The site on this target, a lipocalin-like domain-containing protein from Flavobacteriaceae, posed a problem of mixed chemistry. It was built largely from loops, with hydrophobic side chains lying among charged groups and backbone amides. A partner covering such a surface has to bury the greasy parts while compensating the polar ones for the water they lose.

Target sequence: MIKNISAIVFLFLITSCSEKITEAQLSGLNGYWEIEKVTLSDGQKKEYKVNETIDYIQLDGLKGFRKKMKPNFSGTYTTSDDAETFTIFHTGDSYLLTYKTAISEWTETLKSISKDQFSVTSEDNITYFYKRYEPINISK

The starting design was a 77-residue minibinder that faced the site with two helices.

Starting sequence: SKALEELKEFKRKMDELFEPPNQTYILYYIYANEHGDDDNDPIVQAFRKIINEALPIYNKLDKIYQERKKIVEKEEQ

Modelled complex:
């Protein structure tokens, strides 16, 4: 009984990780995202409950930007001037988000994307998992 | 300009005034994600009351800020 349940859970996790990402799916990066967890290079995991800031991504074709925002109790967002522009490159079977600022450039590999989740792996082999931000509707 | 500096100061004071209900929203979000956003939970009710009492005051002041901002932006062009 327990062994069969464990096998089913294991197979589900494996099959979830095997889907190839298509260019048509990239528009799903648009919107508001909060970090859910991080897998460090040694396999250790860190989970996040809530952060004061979230990430906003705007993508048009293969060019976009990412910026930090603070959700407010009023249903609006406070933004900063620290937007990071990026370009997506398709290399082999992977999509790479290449960010560029005046003083630095770095790349993240898109590992998974769905309606409500995406993940990226940094050059240091740290994987960041994001869930779509869904504000609580207070004005019922 | 002086108008620009007054606008920035108004915004700064607004941000200070509404910092507590923003912090209340964060705590509410954490609580609701762990326990559910249950209409019958008195903790949920207390969070919602604080936020809903702040919201109309915020909306009034934000309208004033946005009107002043439009004027300042037109003058700075």
């Amino acid at each position: 009984m327990i062994k069969n349940i464990s096998a089913i859970v294991f197979l589900f996790l494996i099959t979830s990780c095997s889907e190839k990402i298509t260019e048509a799916q990239l528009s799903g990066l648009n919107g508001y995202w909060e970090i859910e967890k991080v897998t460090l290079s040694d396999g250790q995991k860190k989970e996040y409950k809530v952060n004061e800031t979230i990430d906003y991504i705007q993508l048009d074709g293969l060019k976009g930007f990412r910026k930090k925002m603070k959700p407010n109790f009023s249903g609006t967002y406070t933004t900063s001037d620290d937007a990071e522009t990026f370009t997506i490159f398709h290399t082999g079977d992977s999509y790479l988000l290449t960010y560029k600022t005046a003083i630095s450039e770095w790349t993240e590999t898109l590992k998974s994307i769905s309606k409500d989740q995406f993940s990226v792996t940094s050059e240091d082999n740290i994987t960041y998992f994001y869930k779509r931000y869904e504000p609580i509707n207070i004005s019922k | 300009s002086k108008a620009l500096e007054e606008l920035k100061e108004f915004k700064r004071k607004m941000d200070e005034l509404f910092e507590p209900p923003n912090q209340t929203y964060i705590l509410y979000y954490i609580y609701a994600n762990e326990h559910g956003d249950d209409d019958n939970d008195p903790i949920v009710q207390a969070f919602r009351k604080i936020i809903n009492e702040a919201l109309p005051i915020y909306n009034k002041l934000d309208k004033i800020y946005q009107e002043r901002k439009k004027i300042v932006e037109k003058e700075e062009q």

All structures and binding outcomes described here were predicted by computation, and none was measured.

## Variant 1: position 18

For leucine in place of Phe18, the predicted call was weaker binding. In the starting design, this ring on the first helix lay against target Phe73. The variant could not be placed reliably on the target, so its contacts were unknown, although leucine may have been a poorer partner for that ring. Phe18 stayed.

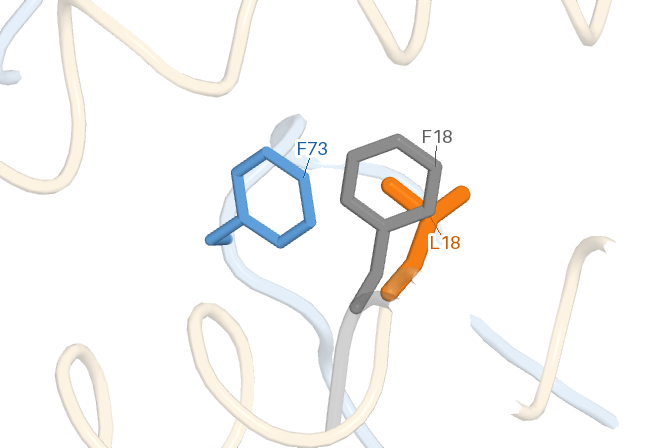
Leucine in place of Phe18 near target Phe73, with the old side chain gray, the new one orange and the target blue. Here and below, any dashes link polar atoms that lie close in one sampled model; the text goes by what most predictions agree on, which may be fewer bonds.

## Variant 2: position 48

Should leucine be adopted in place of Arg48, the prediction ran, the target would be held about equally tightly. The arginine, on the second helix, had no consistent partner, whereas leucine reached target Ile138 and Lys140. Binder Tyr25 also met target Asn72. The added contact brought no evident advantage, and the change was set aside.

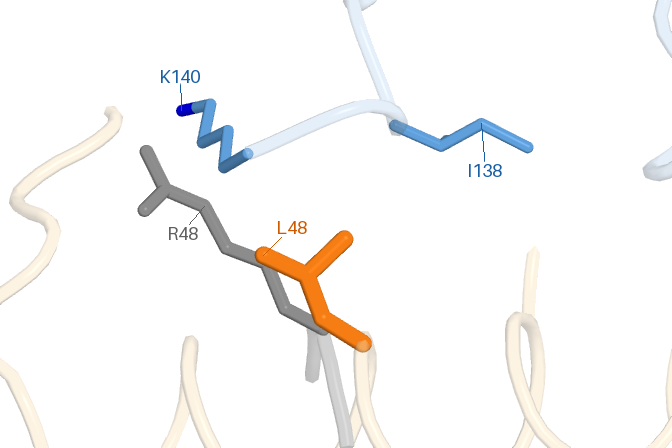
Leucine in place of Arg48, with target Ile138 and Lys140.

## Variant 3: positions 26 and 28

Were the binder to take on leucine in place of Ile26 and tryptophan in place of Tyr28, the expected result would be improved binding. On the first helix, Ile26 had rested against target Glu52, while leucine only grazed Val50, Asn51 and Glu52. Tryptophan kept the tyrosine's partners, target Ile136 and Ile138. Elsewhere, binder Tyr25 settled against target Ile136, and binder Arg48 gained hydrogen bonds to the target backbone at Asn137 and Ile138.

The broader ring may have covered the isoleucines better, but neither change was tested alone. Both entered the running best.

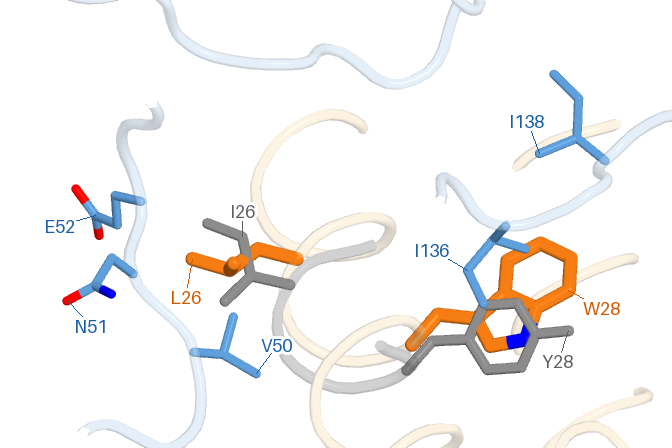
Leucine in place of Ile26 and tryptophan in place of Tyr28, with target Val50, Asn51, Glu52, Ile136 and Ile138.

## Variant 4: position 29

With arginine in place of Tyr29, predicted binding far surpassed that of the running best. The tyrosine, on the first helix, had hydrogen-bonded to target Glu34 and leaned on Tyr133 and Ile136. Arginine formed a salt bridge with that glutamate, hydrogen-bonded to the backbone of target Asn51 and lay along Val50 and Ile136. Binder Asn33 also came against target Val50.

Arginine probably suited this spot because its stem could cross hydrophobic surface while its positive tip served both a carboxylate and the backbone. It was carried forward.

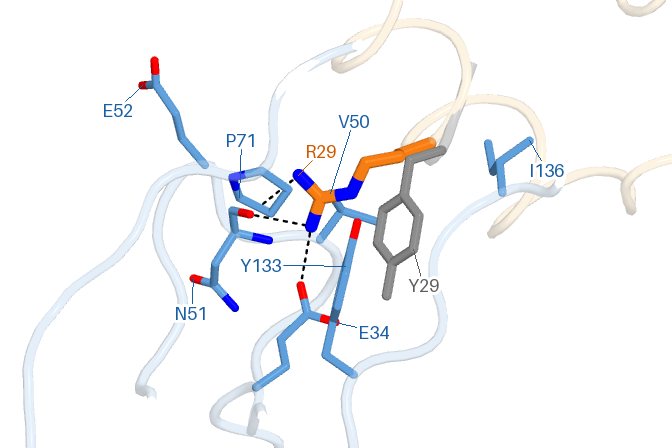
Arginine in place of Tyr29, among target residues including Glu34, Val50, Asn51, Tyr133 and Ile136.

## Variant 5: position 51

The variant with leucine in place of Ile51 was predicted to associate more readily than the running best. Both isomers reached from the second helix to target Phe73 and Ile138, and binder Asn22 lost its packing against Phe73, so the contacts did not explain the gain. Leucine's different branching or greater preference for helices may have helped. The change was kept.

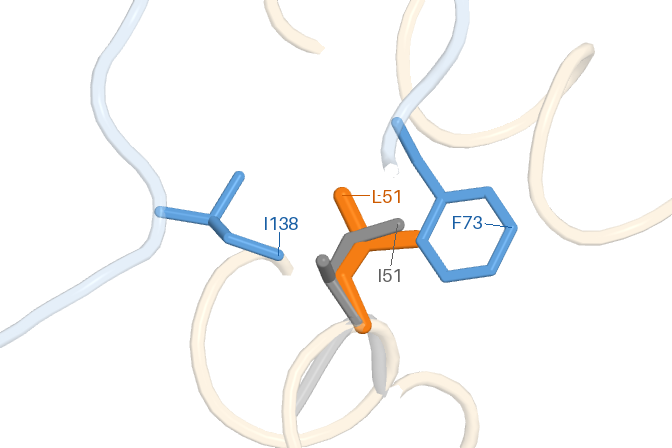
Leucine in place of Ile51, with target Phe73 and Ile138.

## Variant 6: position 52

Introduced into the running best, leucine in place of Asn52 produced no net change in computed binding. On the second helix, a hydrogen bond to the backbone of target Ile138 gave way to nonpolar contact with the same residue, and binder Arg48 came near the like charge of target Lys140. Gains and losses may have cancelled. Asn52 remained.

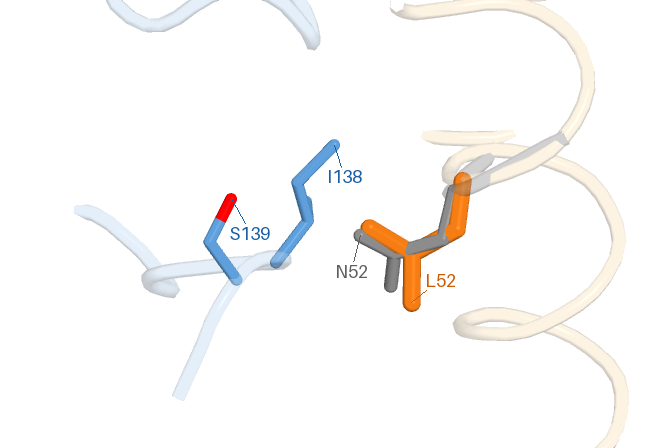
Leucine in place of Asn52, with target Ile138 and Ser139.

## Variant 7: position 25

For methionine in place of Tyr25, the computed verdict was weaker binding. From the first helix, tyrosine had bridged two target segments, touching Pro71, Asn72 and Phe73 in one and Ile136 and Ile138 in the other, with a hydrogen bond to the Ile136 backbone. Methionine held only the first segment, and binder Arg48 traded its hydrogen bond to target Ile138 for simple contact. Losing the bridge was the likely cost, and Tyr25 stayed.

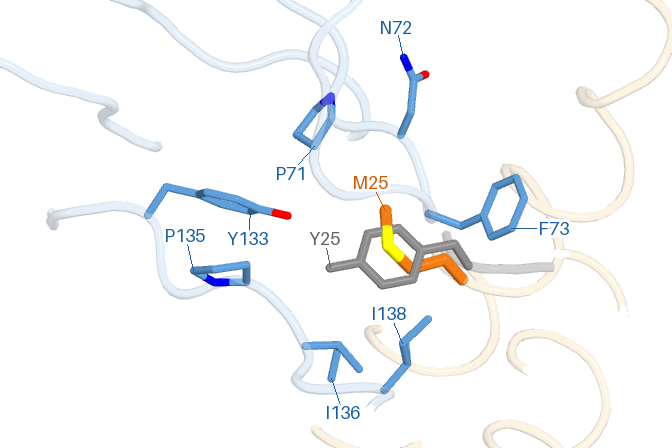
Methionine in place of Tyr25, among target residues including Pro71, Asn72, Phe73, Ile136 and Ile138.

## Variant 8: position 58

Should leucine be adopted in place of Tyr58, the target would be expected to be held more weakly. The tyrosine, on the second helix, had covered target Phe73 and Ser74, while leucine reached only Phe73. Binder Ala54 also lost target Phe73, and binder Tyr25 lost target Pro71. The reduced coverage apparently outweighed any relief from separating binder Glu19 and target Glu52, both negative. The change was dropped.

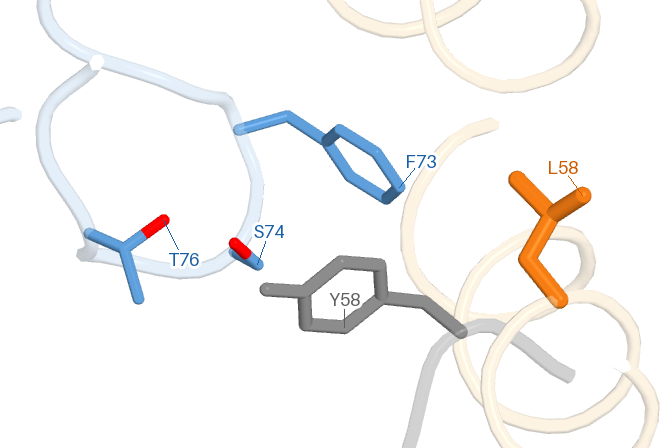
Leucine in place of Tyr58, with target Phe73, Ser74 and Thr76.

## Variant 9: position 29

Were the binder to take on glutamine in place of Arg29, the predicted result would be a loss of binding strength. Glutamine hydrogen-bonded to target Tyr133 and still touched Ile136, but gave up the salt bridge to target Glu34, the backbone bond to Asn51 and the contact with Val50. Like tyrosine, it was polar but neutral, which suggested that arginine's charge and reach mattered. Arg29 was retained.

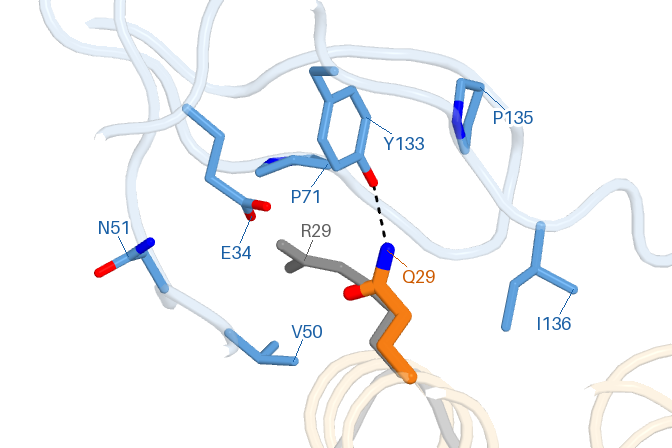
Glutamine in place of Arg29, among target residues including Glu34, Val50, Asn51, Tyr133 and Ile136.

## Variant 10: position 30

With arginine in place of Ile30, modelled binding resembled that of the running best. This first-helix position kept its contact with target Val50 and added a hydrogen bond to that residue's backbone, while binder Arg48 approached the positive Lys140 of the target. A new hydrogen bond often does little more than replace one to water, as may have happened here. Ile30 stayed.

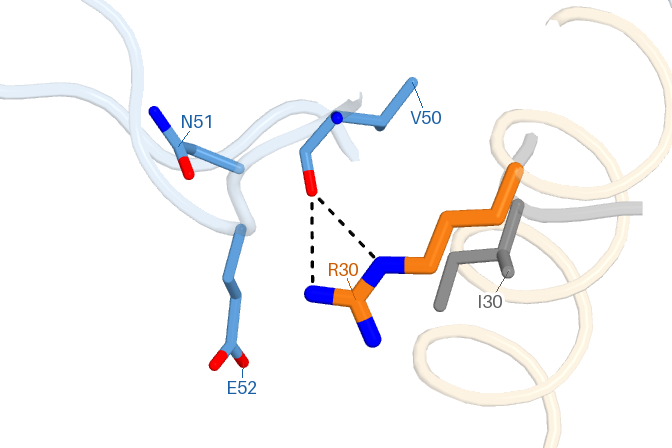
Arginine in place of Ile30, with target Val50, Asn51 and Glu52.

## Variant 11: position 22

The variant with leucine in place of Asn22 was predicted to associate far less readily than the running best. The asparagine, on the first helix, had hydrogen-bonded to target Asn72 and the backbone of Phe73. Leucine, similar in size but nonpolar, merely brushed these residues and Pro71, and binder Arg29 lost its bond to target Asn51.

New links, from binder Glu34 to target Lys49 and from binder Tyr58 to target Asn72, did not compensate. The amide appeared to anchor this part of the interface, and it was kept.

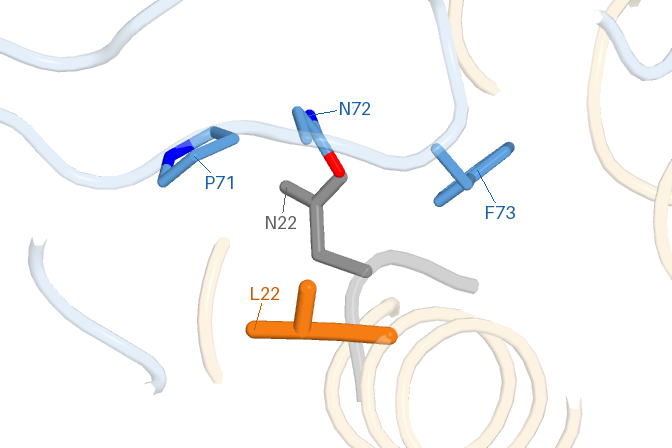
Leucine in place of Asn22, with target Pro71, Asn72 and Phe73.

## Variant 12: position 51

Introduced into the running best, serine in place of Leu51 produced a drop in predicted binding. Serine still touched target Phe73 and Ile138, so the partners alone gave no explanation. A small polar side chain presumably buried less of their hydrophobic surface and supported the helix less well. Leu51 remained.

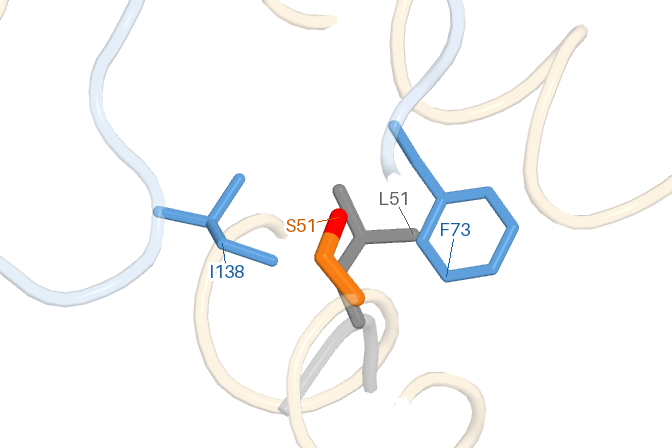
Serine in place of Leu51, with target Phe73 and Ile138.

## Variant 13: position 58

For tryptophan in place of Tyr58, the predicted call was no real difference. The larger ring kept target Phe73 and Ser74 and extended to Thr76, while binder Glu19 lost a salt bridge to target Lys70. Taken with the leucine variant, this suggested that an aromatic ring was useful here but that enlarging it offered no net gain. Tyr58 stayed.

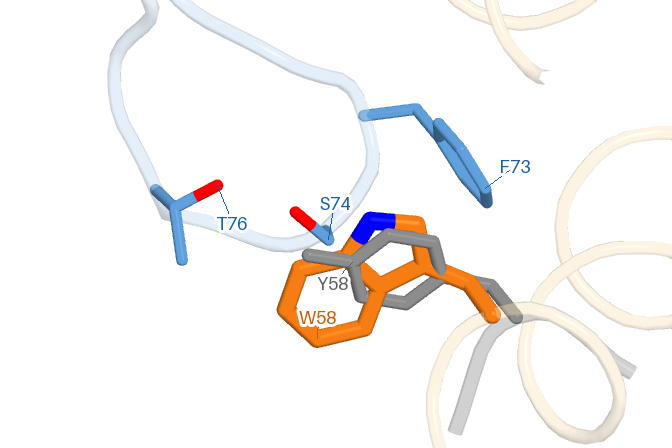
Tryptophan in place of Tyr58, with target Phe73, Ser74 and Thr76.

## Variant 14: positions 25 and 30

Should alanine in place of Tyr25 and asparagine in place of Ile30 be adopted together, the target would, by prediction, be held far more weakly. Of the tyrosine's partners, alanine kept only target Phe73, while asparagine still met target Val50. Hydrogen bonds from binder Asn22 to target Asn72 and from binder Arg48 to target Ile138 also disappeared. The methionine variant made the missing ring the likelier cause, although the two changes could not be separated. Neither was kept.

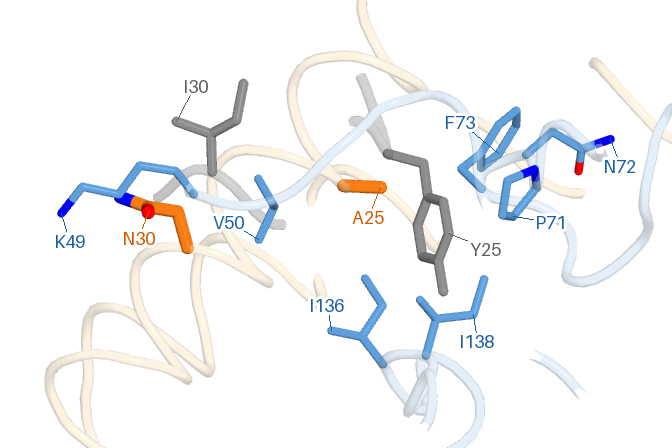
Alanine in place of Tyr25 and asparagine in place of Ile30, among target residues including Val50, Asn72, Phe73, Ile136 and Ile138.

## Variant 15: positions 29 and 55

Were the binder to take on leucine in place of Arg29 and tryptophan in place of Leu55, the computed result would be a large loss of binding. No dependable arrangement of the complex emerged. Leucine could not have preserved the salt bridge to target Glu34, and tryptophan may have crowded target Phe73 and Ser74, which Leu55 had touched from the second helix. Either or both could have been responsible, and both were discarded.

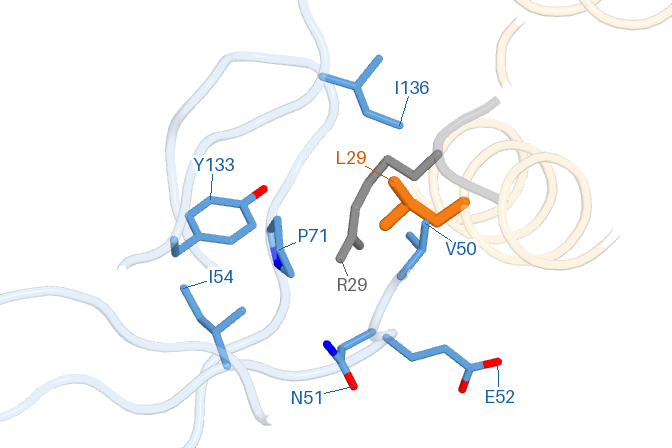
Leucine in place of Arg29, among target residues including Val50, Asn51, Tyr133 and Ile136.

## Variant 16: position 52

With lysine in place of Asn52, predicted binding was close to that of the running best. Lysine only skimmed target Ile138, Ser139 and Lys140. The hydrogen bonds from binder positions 52 and 48 to the Ile138 backbone were both lost, which suggested that they contributed little. The change was not adopted.

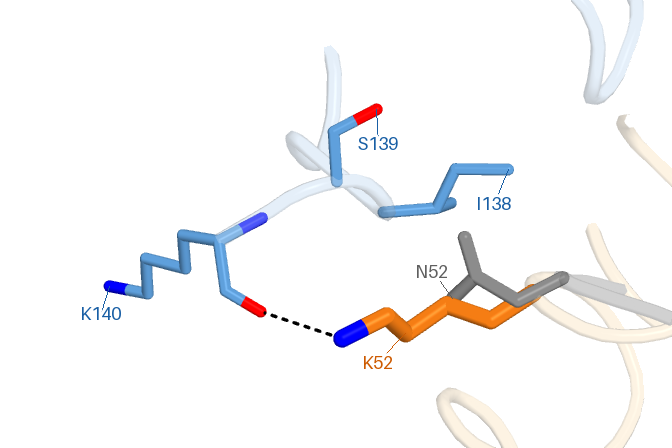
Lysine in place of Asn52, with target Ile138, Ser139 and Lys140.

## Variant 17: position 22

The variant with histidine in place of Asn22 was computed to associate far less readily than the running best. Histidine made only glancing contact with target Glu52 and the stretch from Lys70 to Phe73, reproducing neither of asparagine's hydrogen bonds. Binder Glu19 also lost its salt bridge to target Lys70. Since leucine had fared similarly, the position seemed to require the geometry of the small amide as well as polarity. Asn22 stayed.

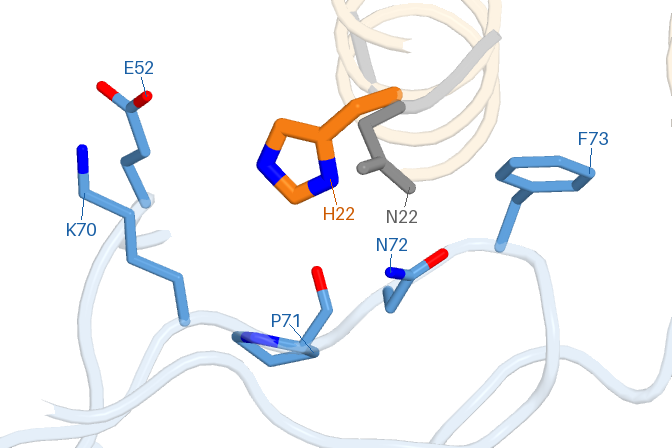
Histidine in place of Asn22, with target Glu52, Lys70, Pro71, Asn72 and Phe73.

## The best design overall

The highest-ranked design was variant 5, which differed from the start by Leu26, Trp28, Arg29 and Leu51. It was predicted to bind far better than the starting design, and its interface was modelled with confidence.

Final sequence: SKALEELKEFKRKMDELFEPPNQTYLLWRIYANEHGDDDNDPIVQAFRKILNEALPIYNKLDKIYQERKKIVEKEEQ

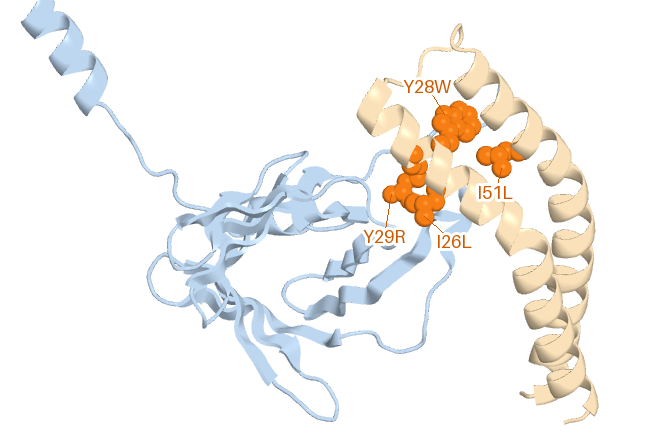
The whole final complex, with the target pale blue, the binder pale orange and the side chains that differ from the start as orange spheres.

## What the target asked of a binder

The predictions favored a hydrophobic surround for target Phe73, supplied by binder Phe18, Pro21, Tyr25, Leu51, Ala54, Leu55 and Tyr58. Aromatic rings were preferred at positions 18, 25 and 58, with Tyr25 also bridging to target Ile136 and Ile138. Leucine outranked isoleucine and serine at position 51, and Leu26 and Trp28 were favored as a pair.

Two polar binder residues complemented this surface: asparagine at position 22, bonding to target Asn72 and the Phe73 backbone, and arginine at position 29, pairing with target Glu34. Binder positions 30, 48 and 52 tolerated the single changes tried without benefiting from them. The predictions weighed against replacing the rings at 18, 25 and 58 with nonaromatic side chains, removing the charge at 29, or exchanging the amide at 22 for a nonpolar or bulkier group.